# Side-chain edits to a minibinder against an NFACT RNA-binding domain

A leucine on a helix, with polar residues and a tyrosine nearby, marks the site studied here on an NFACT RNA binding domain-containing protein from Erysipelotrichales. All structures and binding outcomes below were computed, and none was measured.

Target sequence: METYLTKENITIYVGKNNLQNDYLTFKMASRNDMWFHVKDMPGSHVVVHSEELNEYTIRLASKIAAYFSKGKHSSSVPVNYTQIKTLKKPQGAKPGQVILNHYSTIYIDPDDSFLNEINKID

Starting binder, 74 residues: MRTIILTEKQAEELQEVFEGRYAELTAELAAAKKAGDKKEVKRVNKLIDELIQMHDDLFDGAKKDGEYHIKVPD

Predicted starting complex, target first:
């Protein structure tokens, strides 16, 4: 699991597989944390630990989600985001699967520019 | 410490083993919570935490040039 700290000291978590994604989303994250994931394709769960997010942080987390996804080499990748508390785990689902009922969508061109705006915490 | 190199296919098979155990433990956790067995909830949560830590210790940063470089104790 990757942990990043923004220049404003906001913590961002990134799951790198189905177990980490499920654990992050349903065990580790707080209810008011913001969750990010690419639309209708495989990708990391990205969780931002903050009560309120500005447009900059939303775009930053969305770029991270698009970068760590099957859409990494595409353009205009749709990224869904919502609060953790709105997510449900499907009955009998594999780790990392969610039911997404309430969300916003932002379109992102993935690249690695986010690396200049965060510090990786091991 | 030794390094074992897995193909993408072999790493996928190992991942499925971890996912299977995770599913077993999360089912046990749900049953323990429904039963109100707080001691069992604590025990199973610890097993889940340990499983995730083991998976992270093996797989974090392991992917390299299309292969998985898994570090294991001697």
């Amino acid at each position: 699991m990757e942990t990043y700290l923004t220049k404003e000291n906001i913590t961002i978590y990134v799951g790198k597989n189905n177990l980490q994604n499920d654990y992050l989303t349903f065990k580790m994250a707080s209810r008011n944390d913001m969750w990010f994931h690419v639309k209708d394709m495989p990708g990391s769960h990205v969780v931002v630990h903050s009560e309120e997010l500005n447009e900059y942080t939303i775009r930053l987390a969305s770029k991270i989600a698009a970068y760590f996804s099957k859409g990494k080499h595409s353009s205009s990748v749709p990224v869904n985001y919502t609060q953790i508390k709105t997510l449900k785990k499907p009955q009998g689902a594999k780790p990392g699967q969610v039911i997404l009922n309430h969300y916003s969508t932002i379109y992102i061109d993935p690249d690695d520019s986010f690396l200049n705006e965060i510090n990786k915490i091991d | 410490m030794r390094t074992i190199i897995l193909t993408e296919k072999q790493a996928e098979e190992l991942q499925e083993v971890f996912e299977g155990r995770y599913a077993e433990l999360t089912a046990e956790l749900a049953a323990a919570k429904k039963a109100g067995d707080k001691k069992e909830v604590k025990r199973v949560n610890k097993l889940i935490d340990e499983l995730i830590q083991m998976h992270d210790d093996l797989f974090d940063g392991a992917k390299k040039d299309g292969e998985y470089h898994i570090k294991v104790p001697d």

In the starting model, binder Tyr22 on helix 1 lay against target Leu19, Asp22 and Pro95. On helix 2, binder Ile52 packed against target Leu19 and Tyr23, and His55 against target Asn17 and Leu19. Binder Asp49 hydrogen-bonded to target Tyr23, Asp56 to target Gln20, and Asp60 to target Gln20 and the Met1 backbone.

Every edit was to the binder. Each design was made from, and compared with, the best so far, called the baseline.

## 1. E19Q and Y22F

Together, the helix 1 edits E19Q and Y22F were disfavored by the calculation. Binder Glu19 had grazed target Asn18, Leu19 and Pro95, while Tyr22 had hydrogen-bonded to target Asp22. Phenylalanine lacks the hydroxyl for that bond, a plausible cost, but the variant had no reliable pose and neither edit was isolated.

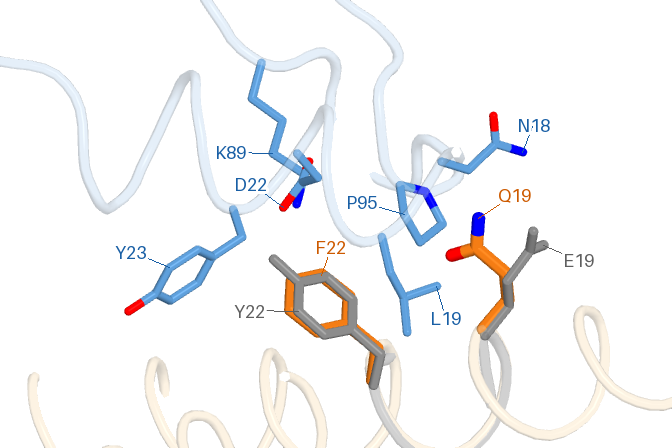
Y22F and E19Q laid onto the baseline pose near target Leu19, Asp22 and Pro95, with old side chains gray, new ones orange and target residues blue. Throughout, dashed lines are the polar contacts of just the one model drawn; the text follows the consensus of the predictions, so the two can differ.

## 2. E19D

E19D alone gave a poorer predicted binder, which could not be placed confidently. Aspartate keeps the charge but is shorter and less suited to a helix. Either difference might matter, since the faint original contacts explain little.

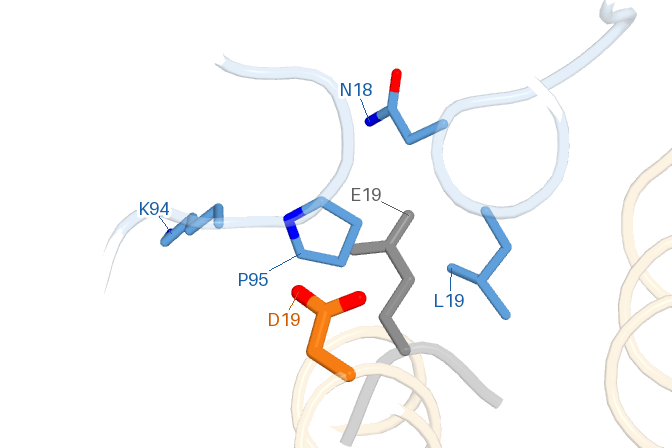
E19D beside target Asn18, Leu19 and Pro95.

## 3. Q15A and I52W

Combining Q15A on helix 1 with I52W on helix 2 was predicted to weaken binding, and the pose became uncertain. Binder Gln15 had only brushed target Asn17 and Leu19, whereas Ile52 had packed against target Leu19 and Tyr23. Tryptophan may be too bulky there, although Q15A could have contributed.

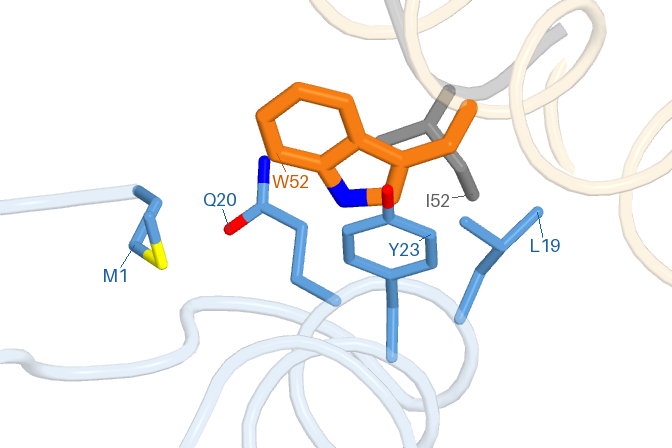
I52W with target Leu19, Gln20 and Tyr23.

## 4. Q15R and Y22F

The design carrying Q15R and Y22F was expected to be a weaker binder. No dependable pose emerged. The shared loss of the binder's Tyr22 hydroxyl with design 1 suggests that its bond to target Asp22 mattered, but the long, charged Arg15 may also have interfered.

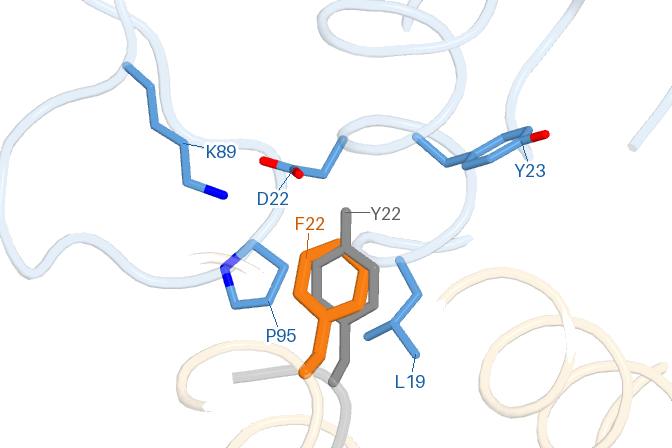
Y22F near target Leu19, Asp22 and Pro95.

## 5. F18Y and E19D

F18Y with E19D was predicted to be harmful. Binder Phe18 had lightly touched target Leu19, and the variant's placement was unresolved. Because E19D had been disfavored alone, the effect of the added hydroxyl at position 18 remained unknown.

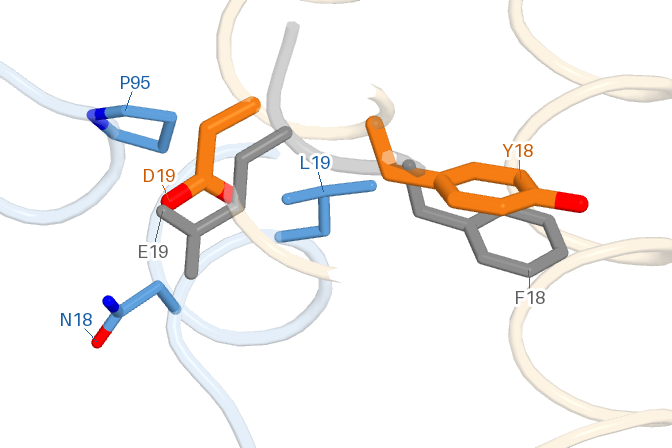
E19D and F18Y beside target Asn18, Leu19 and Pro95.

## 6. E12N and E28M

E12N and E28M, both on helix 1, left predicted binding about the same. Neither position held a steady target contact before or after, which probably explains why removing their charges mattered little. The starting binder remained the baseline.

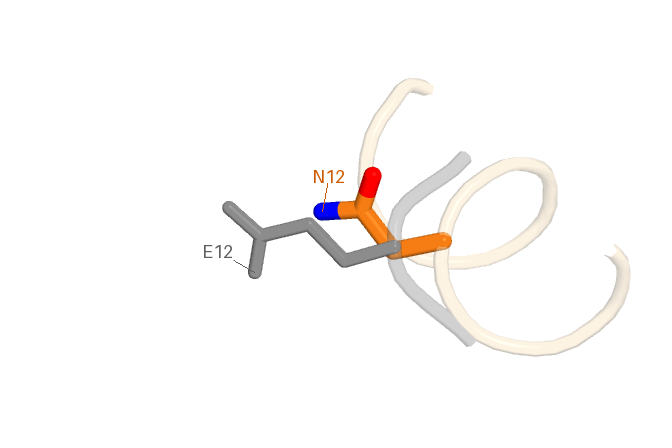
E12N, with no target residue close enough to draw.

## 7. H55N

The helix 2 edit H55N was favored by the calculation. Histidine had packed against target Asn17 and Leu19. Asparagine kept the Leu19 contact and hydrogen-bonded to Asn17, while binder Glu19 settled against target Asn18. A compact amide, able to donate and accept hydrogen bonds, appeared to suit this polar edge. This design became the baseline.

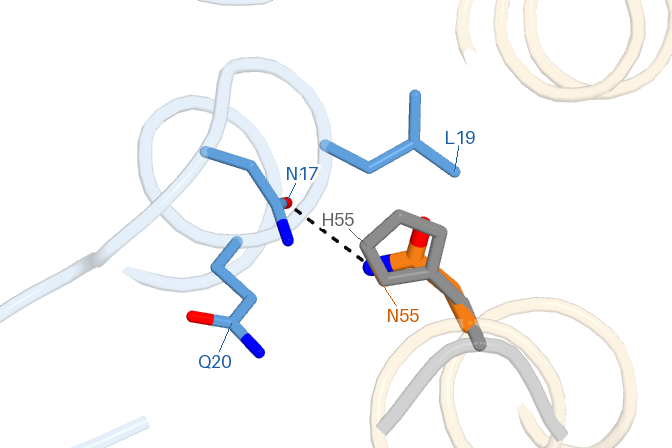
H55N with target Asn17, Leu19 and Gln20.

## 8. D56W

D56W, also on helix 2, produced a poorer predicted binder. Aspartate's hydrogen bond to target Gln20 gave way to tryptophan packing against target Met1, Gln20 and Tyr23. Binder Ile48 reached target Lys27, but Glu19 lost its hydrogen bond and packing with target Asn18. The large ring's added contact apparently did not repay the lost polar interactions.

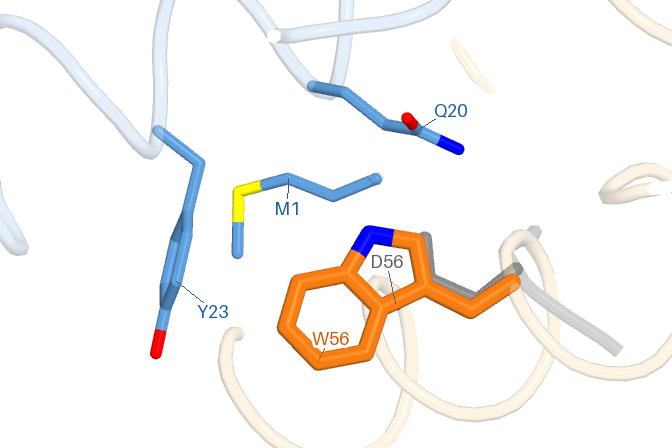
D56W among target Met1, Gln20 and Tyr23.

## 9. R2K and D56S

R2K on strand 1, paired with D56S, was predicted to strengthen binding greatly. Binder position 2 had no steady target contact in either form. Ser56 bonded to the target's Met1 backbone, where aspartate had bonded to Gln20. Binder Asn55 now hydrogen-bonded to target Gln20, Ile48 packed against target Lys27, and Asp60 against target Lys16.

Binder Glu19 lost its contacts with target Asn18, and Tyr22 left target Pro95. A small, neutral hydroxyl may have let helix 2 seat better, although this comparison alone could not separate the edits. Both were carried into the new baseline.

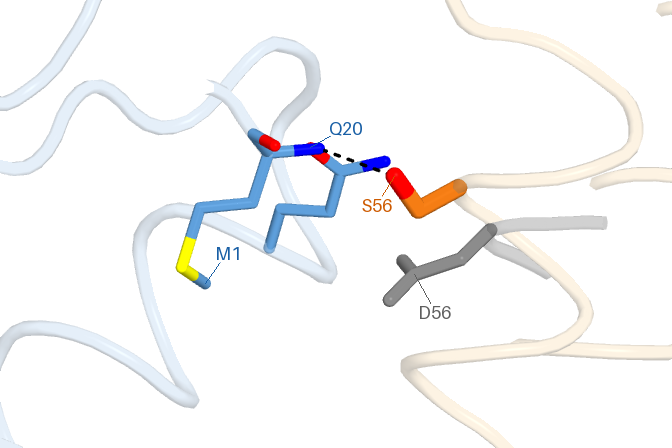
D56S beside target Met1 and Gln20.

## 10. E67V

The loop edit E67V was predicted to be harmless but brought no gain. Neither side chain steadily touched the target. Binder Asp60 came close to the like-charged target Glu2, without evident cost. The baseline was retained.

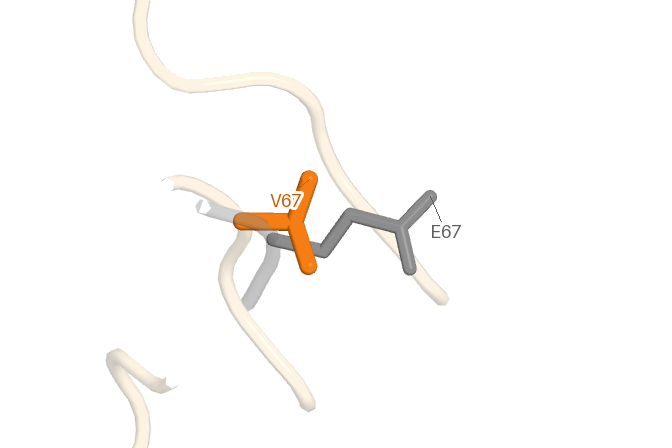
E67V, with no target residue in drawing range.

## 11. N45S and L47E

The calculation was essentially indifferent to N45S and L47E on helix 2, and they were not kept. The shorter serine lost binder Asn45's packing against target Lys27, suggesting a dispensable contact. Position 47 stayed clear of the target, and binder Asp60 again approached target Glu2.

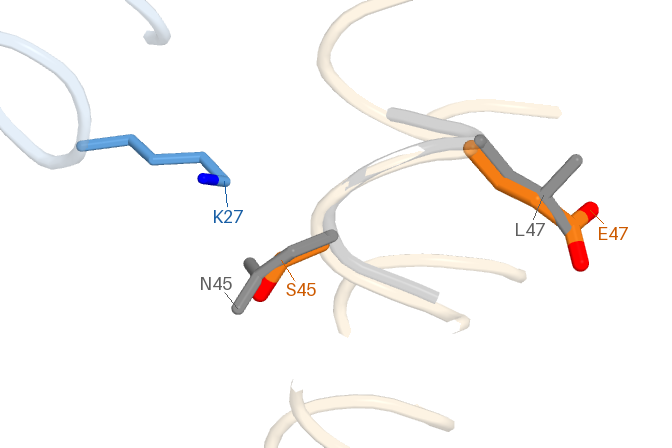
N45S and L47E with target Lys27.

## 12. K9E and E67V

With K9E on helix 1 and E67V, expected binding hardly changed, so the baseline stood. Neither position made steady target contact, consistent with tolerance of even a charge reversal. Binder Asp60 once more lay near target Glu2.

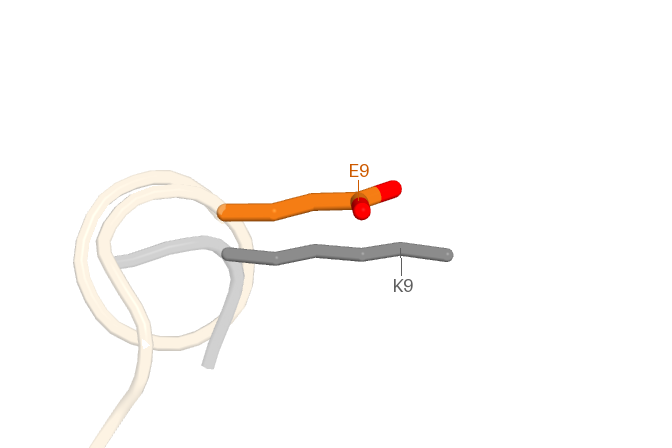
K9E, with no target residue near enough to show.

## 13. D60N and H69K

D60N, in a loop, and H69K, on strand 2, were jointly predicted to weaken binding. Like aspartate, binder Asn60 packed against target Lys16 and hydrogen-bonded to target Gln20 and the Met1 backbone. Position 69 remained out of contact. The contacts therefore did not explain the result. Losing a negative charge near Lys16 is one possibility, but neither edit was tested alone.

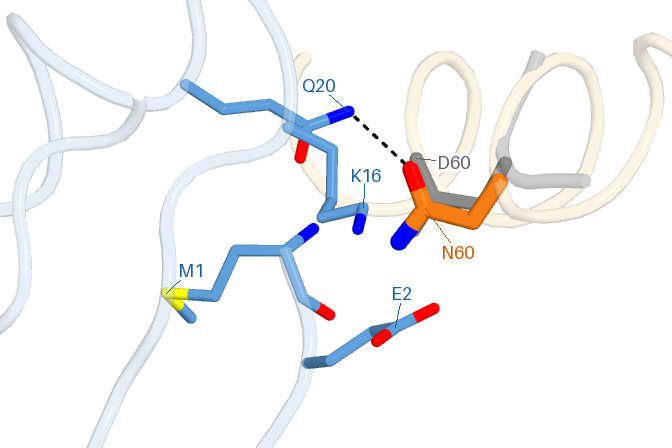
D60N among target Met1, Glu2, Lys16 and Gln20.

## 14. N45Q and D49I

The helix 2 pair N45Q and D49I was disfavored by the calculation. Binder Asp49 had packed against and hydrogen-bonded to target Tyr23 and formed a salt bridge with target Lys27. Ile49 merely grazed Tyr23, as did Gln45, which no longer packed against Lys27.

Binder Tyr22 gained contacts with target Pro95 and the Tyr23 backbone, and Ile52 with target Gln20. However, binder Phe18, Ile48 and Asn55 lost their respective interactions with target Leu19, Lys27 and Asn17. Removal of the carboxylate was the likelier cause, though it was not isolated.

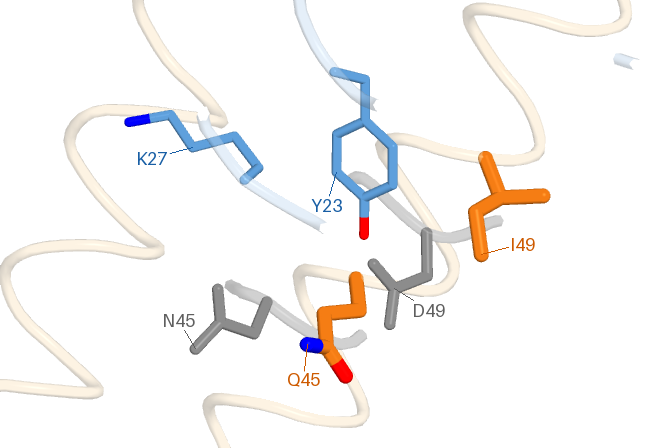
D49I and N45Q beside target Tyr23 and Lys27.

## 15. S56D

The reversion S56D gave a far poorer predicted binder. Aspartate bonded to target Gln20 again instead of the Met1 backbone. Binder Glu19 and Tyr22 recovered contacts with target Asn18 and Pro95, but Ile48, Asn55 and Asp60 lost those gained in design 9. Since binder Lys2 was still present, this isolated serine as the main source of that design's predicted gain.

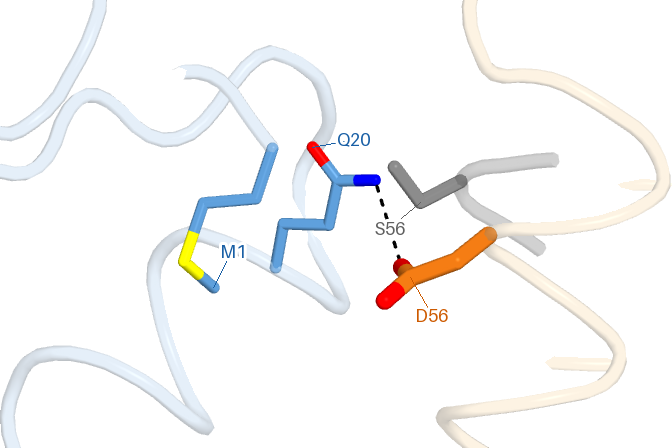
S56D with target Met1 and Gln20.

## 16. I52M

I52M was expected to make the binder weaker. Methionine still packed against target Leu19 and Tyr23, but binder Ile48 lost contact with target Lys27. Isoleucine's compact, branched shape may hold helix 2 in place better than a longer, flexible side chain.

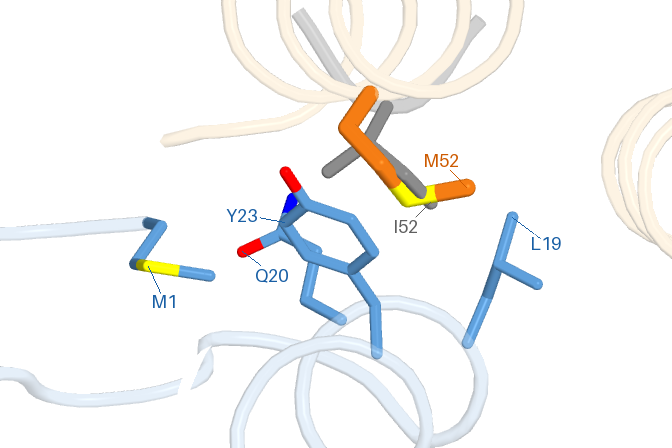
I52M near target Leu19, Gln20 and Tyr23.

## 17. N55I

N55I was predicted to be very harmful. Isoleucine kept the packing against target Leu19 but could not replace the hydrogen bonds to target Asn17 and Gln20. Binder Ser56 switched from the target's Met1 backbone to Gln20, while Phe18 and Asp60 lost packing against target Leu19 and Lys16, respectively. Renewed contacts from binder Glu19 to target Asn18 and Tyr22 to target Pro95 did not compensate. As in design 7, the amide's hydrogen bonding appeared to be its advantage.

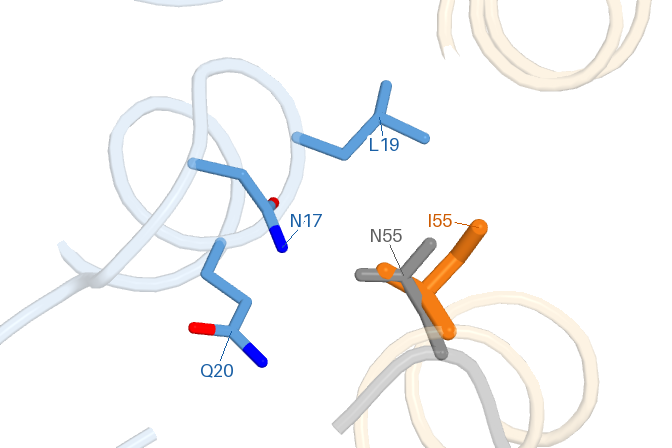
N55I beside target Asn17, Leu19 and Gln20.

## 18. N45E

N45E made no appreciable difference to predicted binding and was not adopted. Binder Asn45 had rested against target Lys27, yet glutamate formed no steady contact despite its complementary charge. This supported a peripheral role for the position.

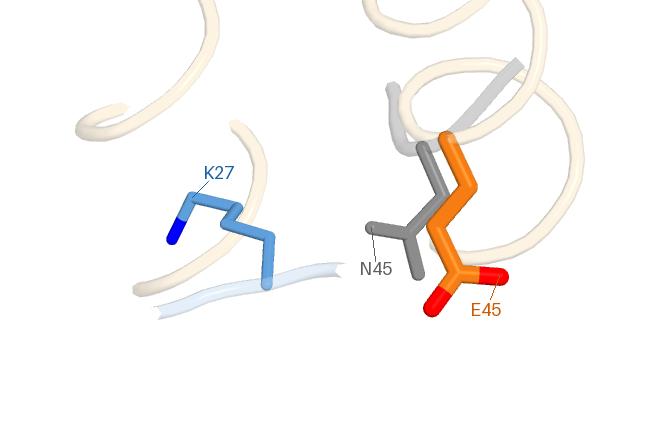
N45E with target Lys27.

## 19. I48Q and I52G

The calculation strongly disfavored the helix 2 combination I48Q and I52G. Binder Ile48 had packed against target Tyr23 and Lys27, and Ile52 against target Leu19 and Tyr23. The variant had no credible pose. Glutamine is polar, and glycine removes the side chain and tends to destabilize helices, so either edit could have undermined the hydrophobic contact.

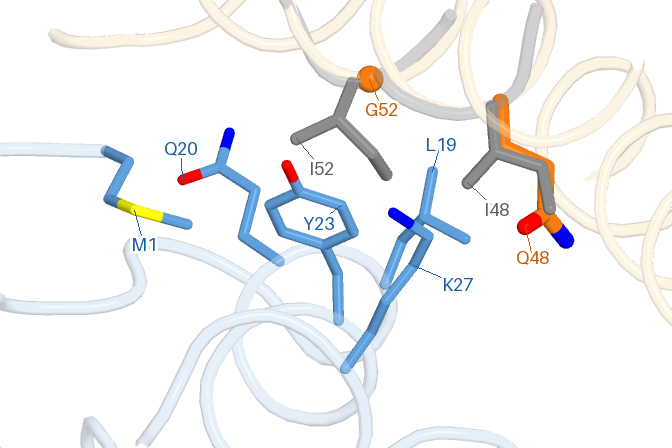
I52G and I48Q laid onto the baseline pose near target Leu19, Tyr23 and Lys27.

## Final design and preferences of the site

Design 9, carrying R2K, H55N and D56S, was the best overall. It was a far better predicted binder than the start, with a confidently modelled interface.

Final sequence: MKTIILTEKQAEELQEVFEGRYAELTAELAAAKKAGDKKEVKRVNKLIDELIQMNSDLFDGAKKDGEYHIKVPD

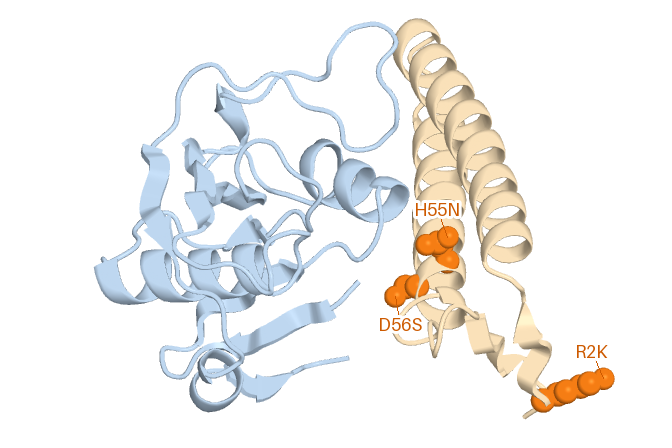
The final complex, with the target pale blue, the binder pale orange and side chains that differ from the start as orange spheres.

The predictions most clearly favored small, neutral, polar side chains at binder positions 55 and 56. Asn55 bonded to target Asn17 and Gln20 and was preferred to histidine or isoleucine. Ser56 bonded to the target's Met1 backbone, a position where the charged aspartate and bulky tryptophan fared worse.

Against target Leu19 and Tyr23, the calculation favored a branched hydrophobic residue, Ile52, over methionine, and Ile48 extended that packing toward target Lys27. On helix 1 it preferred Glu19 to aspartate. Evidence from paired edits, which is less certain, supported keeping binder Ile48, the Tyr22 hydroxyl for target Asp22, the Asp49 carboxylate for target Tyr23 and Lys27, and Asp60 beside target Met1, Lys16 and Gln20.

Binder position 45 and the noncontacting positions 9, 12, 28, 47 and 67 tolerated change without predicted benefit. The changes the predictions argued against were added bulk or lost side chains at the hydrophobic center, and hydrophobic replacements for the hydrogen-bonding residues around it.